Biochemist: The target is a DUF59 domain-containing protein from Burkholderiaceae, possibly just one domain of it: MSVSTEQVQQALKGVKDPNTQIDFVSSKSVRNLKVNEGDISLDIVLGYPAKSQIDLIRQLVVSTIRELPGVKNVSVAITTDIVAHAVQRGVKLLDFELTKSI

The starting binder is a nanobody, numbered sequentially along its chain: QVQLVESGGGLVQPGGRLRLSCAASGFTSRFILEQWYRQSPGTERELVAAILSKNGLTDYGDSVKGRFTISRDNAKTTVYLEMNSLKPEDTATYYCSAYLRGKDYWGRGTQVTVSS

Folding the sequences together gives this model.
């Protein structure tokens, strides 16, 4: 029985980034999730200037996904994009309304 | 029922050292991630150190890098935090935390006070 996209997303909702204490789904960090017969690839986009944290986060995500039955290969790419995460950090956006379309 | 219990906190002078321990009981599987957090009154809880159980990969908060070391006793389910060159800014309640299968477990905390 192949692992599903929904199962992977649910597993990722259960694991928090140690640095923010917010799970990777709720923080909208999970991007480009692809699931094909047990082969899983995704991007994790972090909203802070991560350096030393990247390797631990990658392995934490891999380990969490590999707990699911039917997982074969897992590929996780970590990048940072502080602008893409500004909304998730509770930034007040009253002045942002005019630039919301960016 | 999983329990995490911290020990080793206390009062120490600036420049001193302490070792905290976190003992885990009541579980049948290895945690994926084990962590230390700290919190002072009026501040947000912050990550101090983390260690992956599988391969021992670690990460540290910026303010403690080079002074603190997280480690694990592979023969037992105990996680340590070695704290060197302690500063008054390190004064906080230190919490052990662990993650497995979508659930976070927390200890009750141990107080560390760095003061003359």
């Amino acid at each position: 029985m192949s692992v599903s996209t929904e199962q992977v997303q649910q597993a990722l909702k259960g694991v928090k980034d140690p640095n923010t204490q917010i799970d990777f789904v709720s923080s909208k960090s999970v991007r480009n999730l692809k699931v094909n017969e047990g082969d899983i690839s995704l991007d994790i986009v972090l909203g802070y200037p991560a350096k030393s944290q990247i390797d631990l986060i990658r392995q934490l995500v891999v380990s969490t996904i590999r707990e699911l039955p039917g997982v074969k290969n897992v590929s996780v790419a970590i990048t940072t994009d502080i602008v893409a995460h500004a909304v998730q950090r509770g930034v007040k956006l009253l002045d942002f309304e005019l630039t919301k379309s960016i | 029922q999983v329990q995490l219990v911290e020990s080793g906190g206390g009062l120490v002078q600036p420049g001193g050292r302490l070792r905290l321990s976190c003992a885990a009981s009541g579980f049948t599987s290895r945690f994926i991630l084990e962590q230390w957090y700290r919190q002072s009154p009026g501040t947000e809880r912050e990550l101090v150190a983390a260690i992956l159980s599988k391969n021992g990969l670690t990460d540290y908060g910026d303010s403690v890098k080079g002074r603190f070391t997280i480690s694990r006793d592979n023969a037992k389910t105990t996680v340590y935090l070695e704290m060197n060159s302690l500063k008054p800014e390190d004064t906080a309640t230190y919490y052990c935390s662990a993650y497995l299968r979508g659930k976070d477990y927390w200890g009750r905390g141990t107080q560390v006070t760095v003061s003359s």

Where does it sit?

Structural biologist: On a helical surface that includes the target's Leu56, Gln59, Leu60 and Glu67, and on loops carrying Lys16, Pro18, Gln21 and Ser52. All structures and binding effects here are model predictions, with no assay behind them. Each design is compared with the parent, the best design up to that point.

Biochemist: The binder's Leu33, in CDR1, rests on the target's Leu56 and Leu60. With tyrosine in place of Leu33, is the design predicted to bind more poorly than the parent?

Structural biologist: Yes, far more poorly. The nanobody docks differently, with Tyr33 against the target's Gly47 and Tyr48 and hydrogen-bonded to Arg89. The ring probably cannot fit where leucine did.

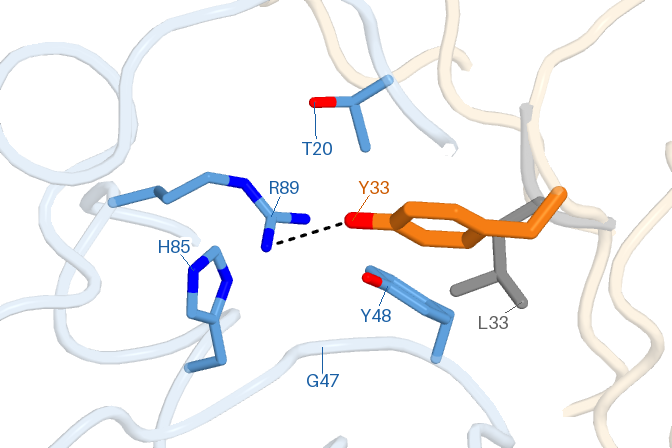
Tyrosine in place of Leu33 near target Gly47, Tyr48 and Arg89, with the old side chain gray, the new one orange and target residues blue. In every panel, a dashed line is a polar contact in that particular model; the description keeps to bonds found in a majority of the models.

Biochemist: Asp59, in CDR2, hydrogen-bonds to the target's Ser52 and contacts Gln53 and Leu56. If the binder carried glycine in place of Asp59, would predicted binding get stronger?

Structural biologist: No, it would weaken. Gly59 only grazes Gln53 and Leu56, the hydrogen bond goes, and the binder's Leu33 loses Leu56. The side chain seems to steady this edge of the interface.

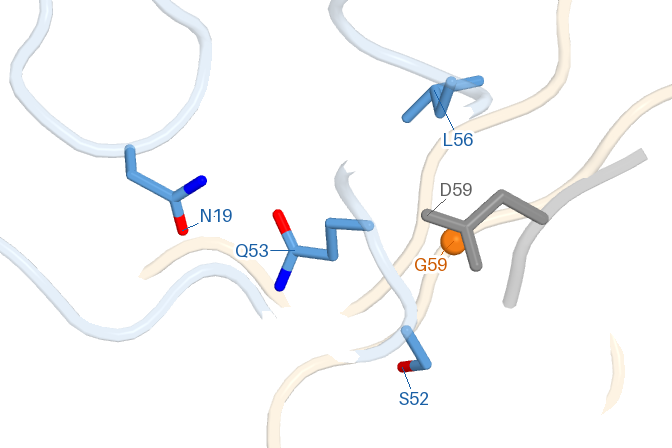
Glycine in place of Asp59, with target Ser52, Gln53 and Leu56.

Biochemist: Back to the binder's Leu33, on the target's Leu56 and Leu60. Is modelled binding worse or better with alanine in place of Leu33?

Structural biologist: Much worse, and no reliable pose emerges. A methyl group is probably too short to cover those two leucines.

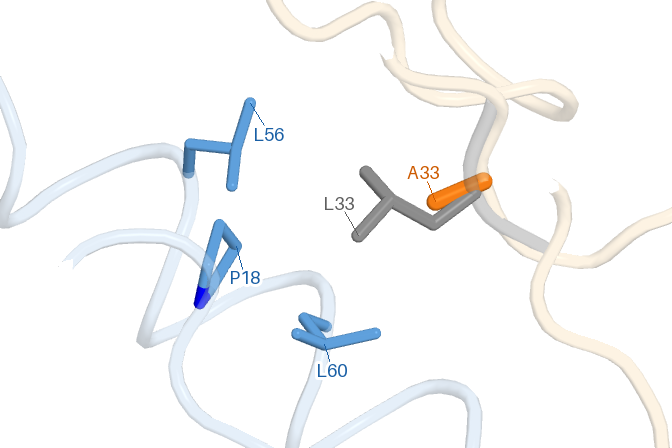
Alanine in place of Leu33, overlaid beside target Pro18, Leu56 and Leu60.

Biochemist: Leu100, in CDR3, only brushes the target's Glu67. What is the predicted verdict on valine in place of Leu100?

Structural biologist: Strongly detrimental, with no convincing docking. So faint a contact doesn't explain that; perhaps the beta-branched valine disturbs the loop's shape.

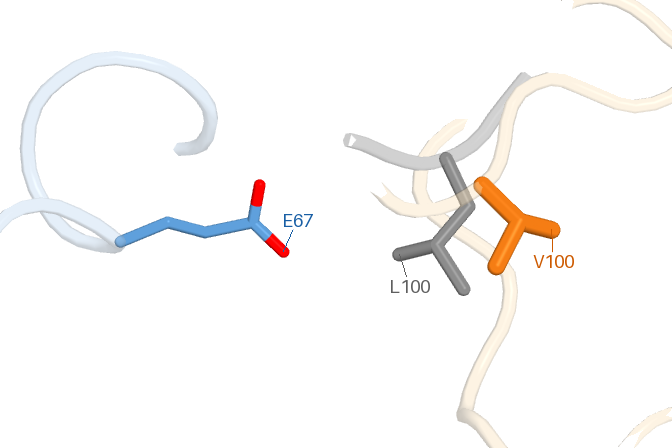
Valine in place of Leu100, overlaid beside target Glu67.

Biochemist: Gly102, also in CDR3, scarcely reaches the target's Gly14. With phenylalanine in place of Gly102, is the design expected to be a poorer binder?

Structural biologist: No, a better one, and it becomes the parent. The ring lies against the target's Ala11, Thr64, Glu67 and Leu68, probably burying a largely nonpolar patch that glycine left open.

Elsewhere, the binder gains hydrogen bonds from Arg45 to the target's Gln21, Asn55 to Gln59 and Tyr99 to Thr64. Its Tyr37 loses a hydrogen bond to Gln21, while Leu52 lets go of Leu60 and Leu57 of Gln59.

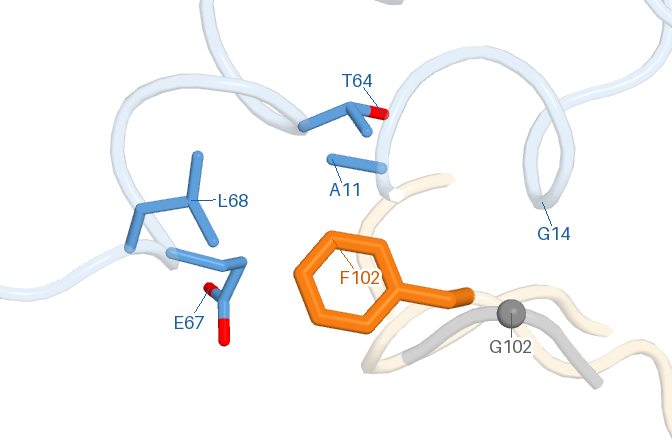
Phenylalanine in place of Gly102, with target Ala11, Thr64, Glu67 and Leu68.

Biochemist: Thr58, in CDR2, makes marginal contact with the target's Leu56. Would alanine in place of Thr58 strengthen predicted binding?

Structural biologist: Yes, and this design, which keeps Phe102, is the new parent. Ala58 is just as distant from Leu56, but the binder's neighboring Asp59 settles against the target's Ser52. The benefit may be indirect; the contacts say little more.

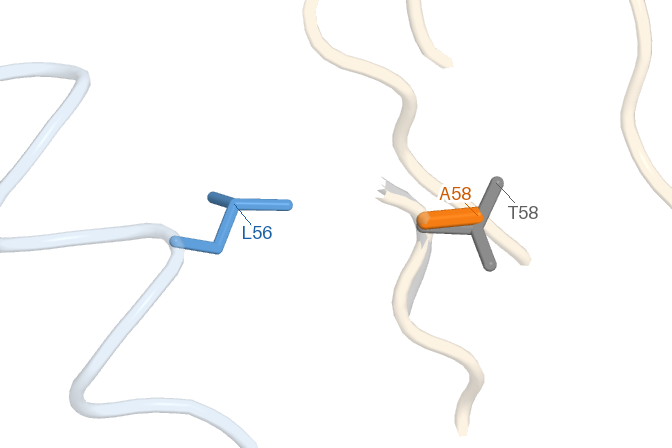
Alanine in place of Thr58, with target Leu56.

Biochemist: Gln35, in CDR1, lies just within reach of the target's Pro18. Is computed binding worse or better with phenylalanine in place of Gln35?

Structural biologist: Far worse, with no dependable pose. There may be no room for a rigid ring here, though the contacts don't establish that.

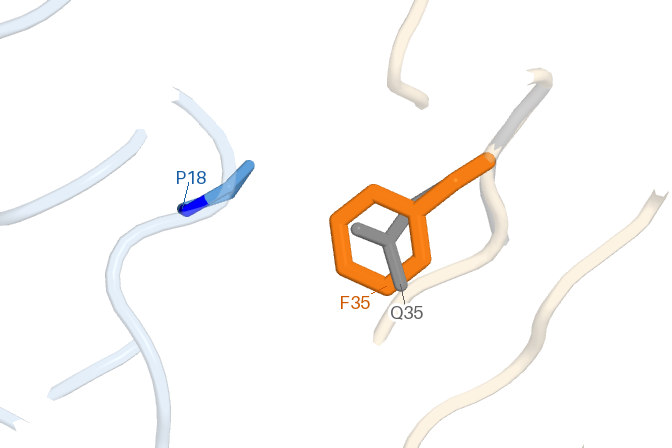
Phenylalanine in place of Gln35, overlaid beside target Pro18.

Biochemist: Leu57, in CDR2, leans on the target's Asp55 and Leu56. How do the predictions judge phenylalanine in place of Leu57?

Structural biologist: As detrimental. Phe57 touches the same two residues, so the extra bulk finds no new partner. The contacts alone don't account for the decline.

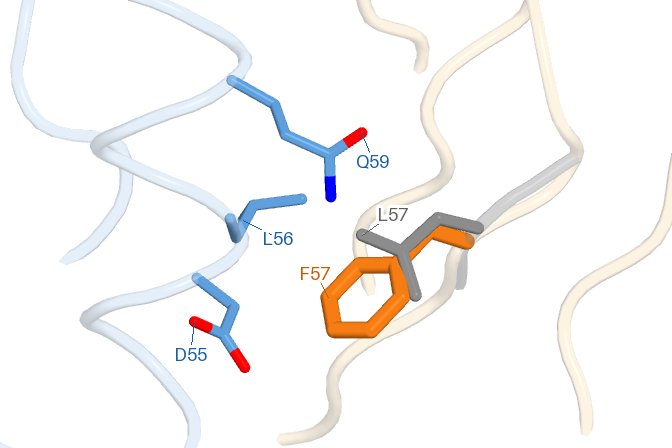
Phenylalanine in place of Leu57, with target Asp55, Leu56 and Gln59.

Biochemist: Tyr99, in CDR3, packs against the target's Val15 and Leu60 and hydrogen-bonds to Thr64. Does isoleucine in place of Tyr99 make a poorer binder in the model?

Structural biologist: Yes, a much poorer one. Ile99 keeps only Val15, the pose shifts, and the binder's Asp59 no longer packs against Ser52. Isoleucine is hydrophobic, but probably lacks the reach, and it has no hydroxyl for Thr64.

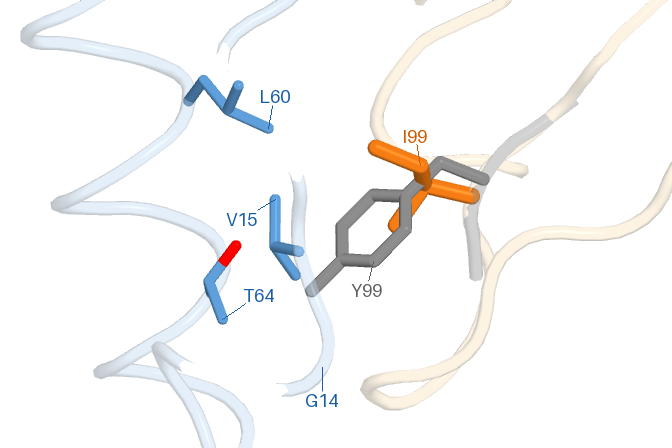
Isoleucine in place of Tyr99, with target Val15, Leu60 and Thr64.

Biochemist: Ala50, in CDR2, hardly meets the target's Leu56. If the binder carried isoleucine in place of Ala50, would modelled binding get stronger?

Structural biologist: No, it would weaken sharply. Ile50 does reach the target's Pro18 and Leu56, but the binder's Leu33 loses Leu56, and Arg45 loses its backbone hydrogen bond to Gln21. The larger side chain seems to wedge the surfaces apart.

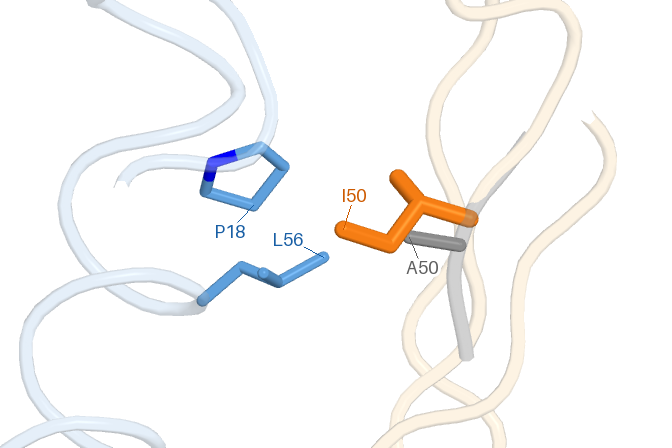
Isoleucine in place of Ala50, with target Pro18 and Leu56.

Biochemist: The parent's Asp59 both packs against and hydrogen-bonds to the target's Ser52. Is predicted binding worse or better with tryptophan in place of Asp59?

Structural biologist: Worse, by a wide margin. Trp59 keeps both interactions and adds Gln53, and the binder's Tyr37 and Trp106 make new contacts with the target's Gln21. However, its Arg45 loses the backbone bond to Gln21, Leu47 leaves Asn19, and Leu57 leaves Leu56. A hydrogen bond to Ser52 apparently cannot compensate for bulk that unsettles the neighbors.

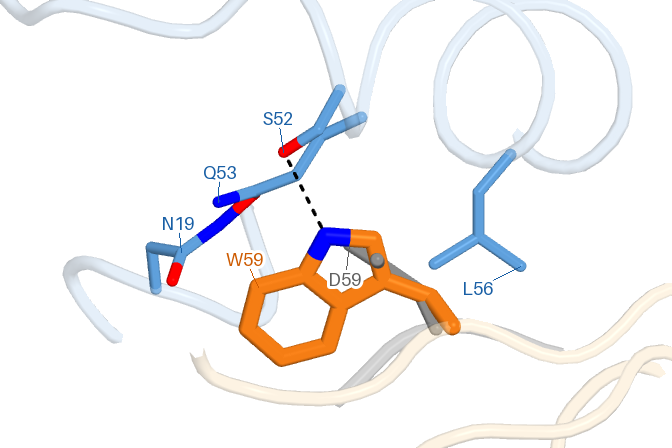
Tryptophan in place of Asp59, with target Asn19, Ser52, Gln53 and Leu56.

Biochemist: The binder's Tyr99 spans the target's Val15, Leu60 and Thr64. What is the computed verdict on aspartate in place of Tyr99?

Structural biologist: Severely detrimental, and the nanobody cannot be placed with confidence. Aspartate gives up the ring and would bring a charge against nonpolar side chains, which is probably costly.

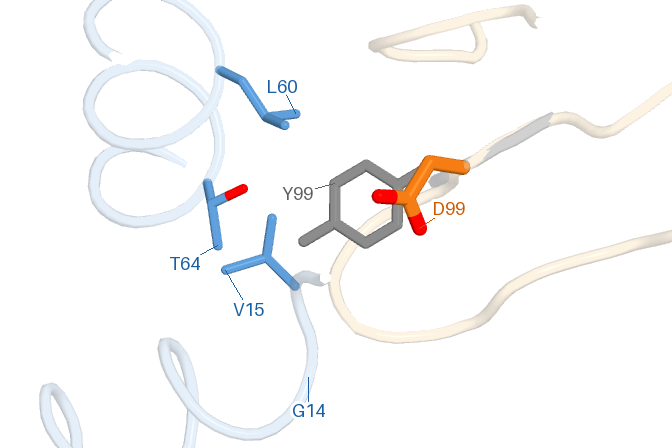
Aspartate in place of Tyr99, overlaid beside target Val15, Leu60 and Thr64.

Biochemist: Leu52, in CDR2, sits against the target's Leu56 and Gln59. With tyrosine in place of Leu52, is the design predicted to bind more poorly?

Structural biologist: Yes, far more poorly, without a trustworthy pose. The space against that helix may suit leucine but be too tight for a long, flat ring.

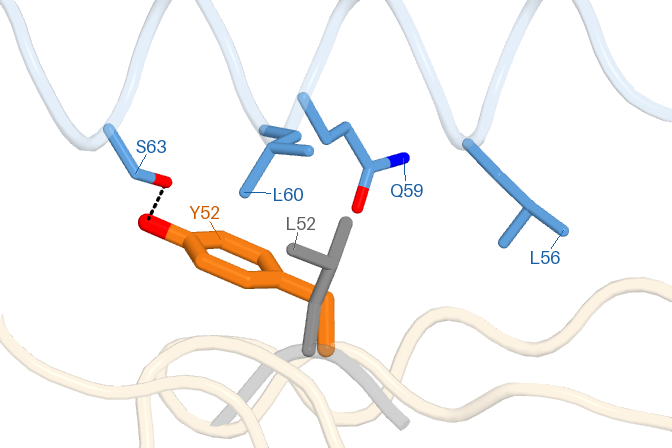
Tyrosine in place of Leu52, with target Leu56, Gln59, Leu60 and Ser63.

Biochemist: Take the binder's Asp59 again, bonded to the target's Ser52. Would phenylalanine in place of Asp59 be expected to strengthen binding?

Structural biologist: No, to weaken it. Phe59 contacts Gln53 but gives up Ser52, and the binder's Tyr37 gains a hydrogen bond to the target's Gln21 as Arg45 loses its backbone one. Taken with glycine and tryptophan, this suggests the position needs a compact polar side chain.

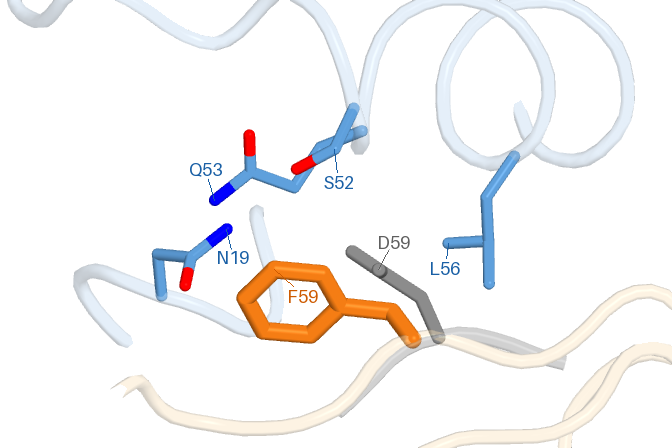
Phenylalanine in place of Asp59, with target Ser52, Gln53 and Leu56.

Biochemist: The binder's Tyr99 offers its ring to the target's Val15 and Leu60, and a hydrogen bond to Thr64. Is modelled binding worse or better with serine in place of Tyr99?

Structural biologist: Much worse. The nanobody adopts another pose, where Ser99 hydrogen-bonds to the target's Arg89. A hydroxyl on so short a side chain presumably cannot stand in for tyrosine.

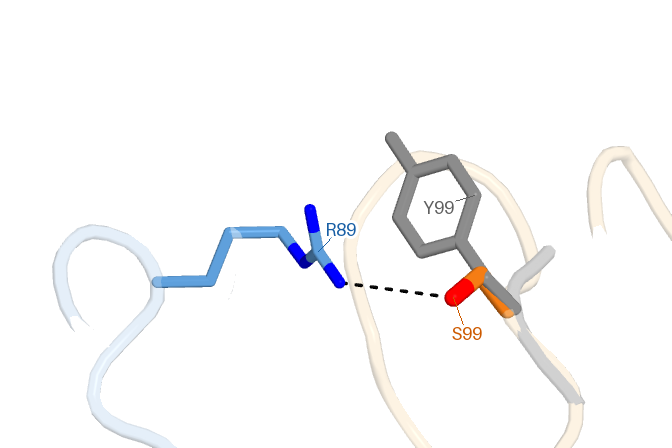
Serine in place of Tyr99, with target Arg89.

Biochemist: And the predicted verdict on methionine in place of Tyr99, the binder's link to the target's Val15, Leu60 and Thr64?

Structural biologist: Highly detrimental. The docking changes, leaving Met99 against the target's Arg89. Length and hydrophobicity seem insufficient; tyrosine's ring and hydroxyl may both matter, though no mutation cleanly separates them.

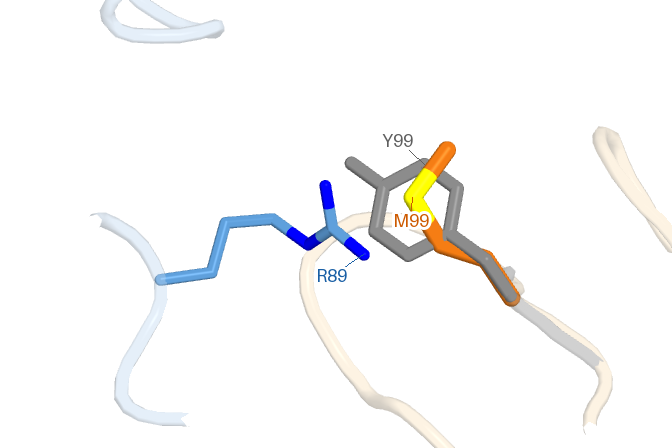
Methionine in place of Tyr99, with target Arg89.

Biochemist: The binder's Leu33 still covers the target's Leu56 and Leu60. Does glutamine in place of Leu33 give a poorer binder in the predictions?

Structural biologist: Yes, far poorer, with no credible pose. Glutamine is near leucine in size but polar. Alongside tyrosine and alanine, that suggests both size and hydrophobicity count here.

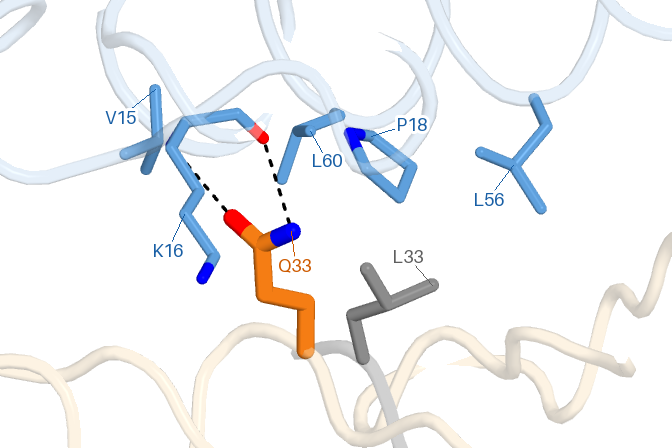
Glutamine in place of Leu33, with target Pro18, Leu56 and Leu60.

Biochemist: Which design comes out best overall?

Structural biologist: The one with phenylalanine in place of Gly102 and alanine in place of Thr58. It is predicted to bind far better than the start, through a confidently modelled interface: QVQLVESGGGLVQPGGRLRLSCAASGFTSRFILEQWYRQSPGTERELVAAILSKNGLADYGDSVKGRFTISRDNAKTTVYLEMNSLKPEDTATYYCSAYLRFKDYWGRGTQVTVSS

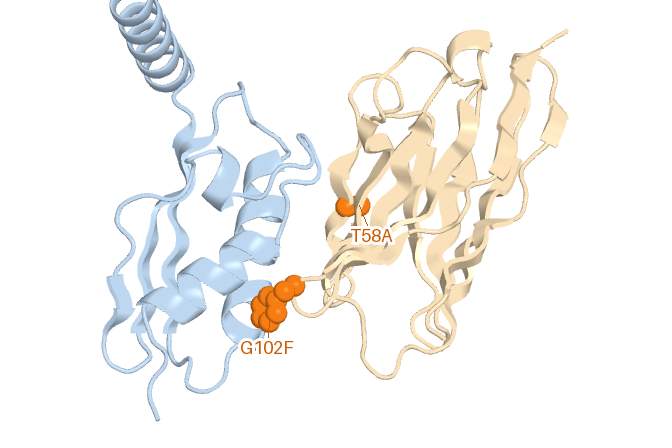
The whole final complex, target pale blue and binder pale orange, with side chains that differ from the start as orange spheres.

Biochemist: So what does this target want from a binder?

Structural biologist: The predictions favor a closely fitted hydrophobic center: leucines at binder positions 33, 52 and 57 around the target's Leu56, tyrosine at 99 spanning Val15, Leu60 and Thr64, and phenylalanine at 102 on the patch by Ala11 and Leu68.

Around that, they favor compact, polar Asp59 facing the target's Ser52, and alanine at binder positions 50 and 58. The binder's Arg101 and Asp104 also form salt bridges with the target's Glu67 and Lys16, though neither is tested by mutation.

They disfavor rings at binder positions 33, 35, 52, 57 and 59, extra bulk at 50, valine at 100, glycine at 59, and short or polar replacements for Leu33 or Tyr99. Added bulk helps only at 102, where there appears to be open surface to cover.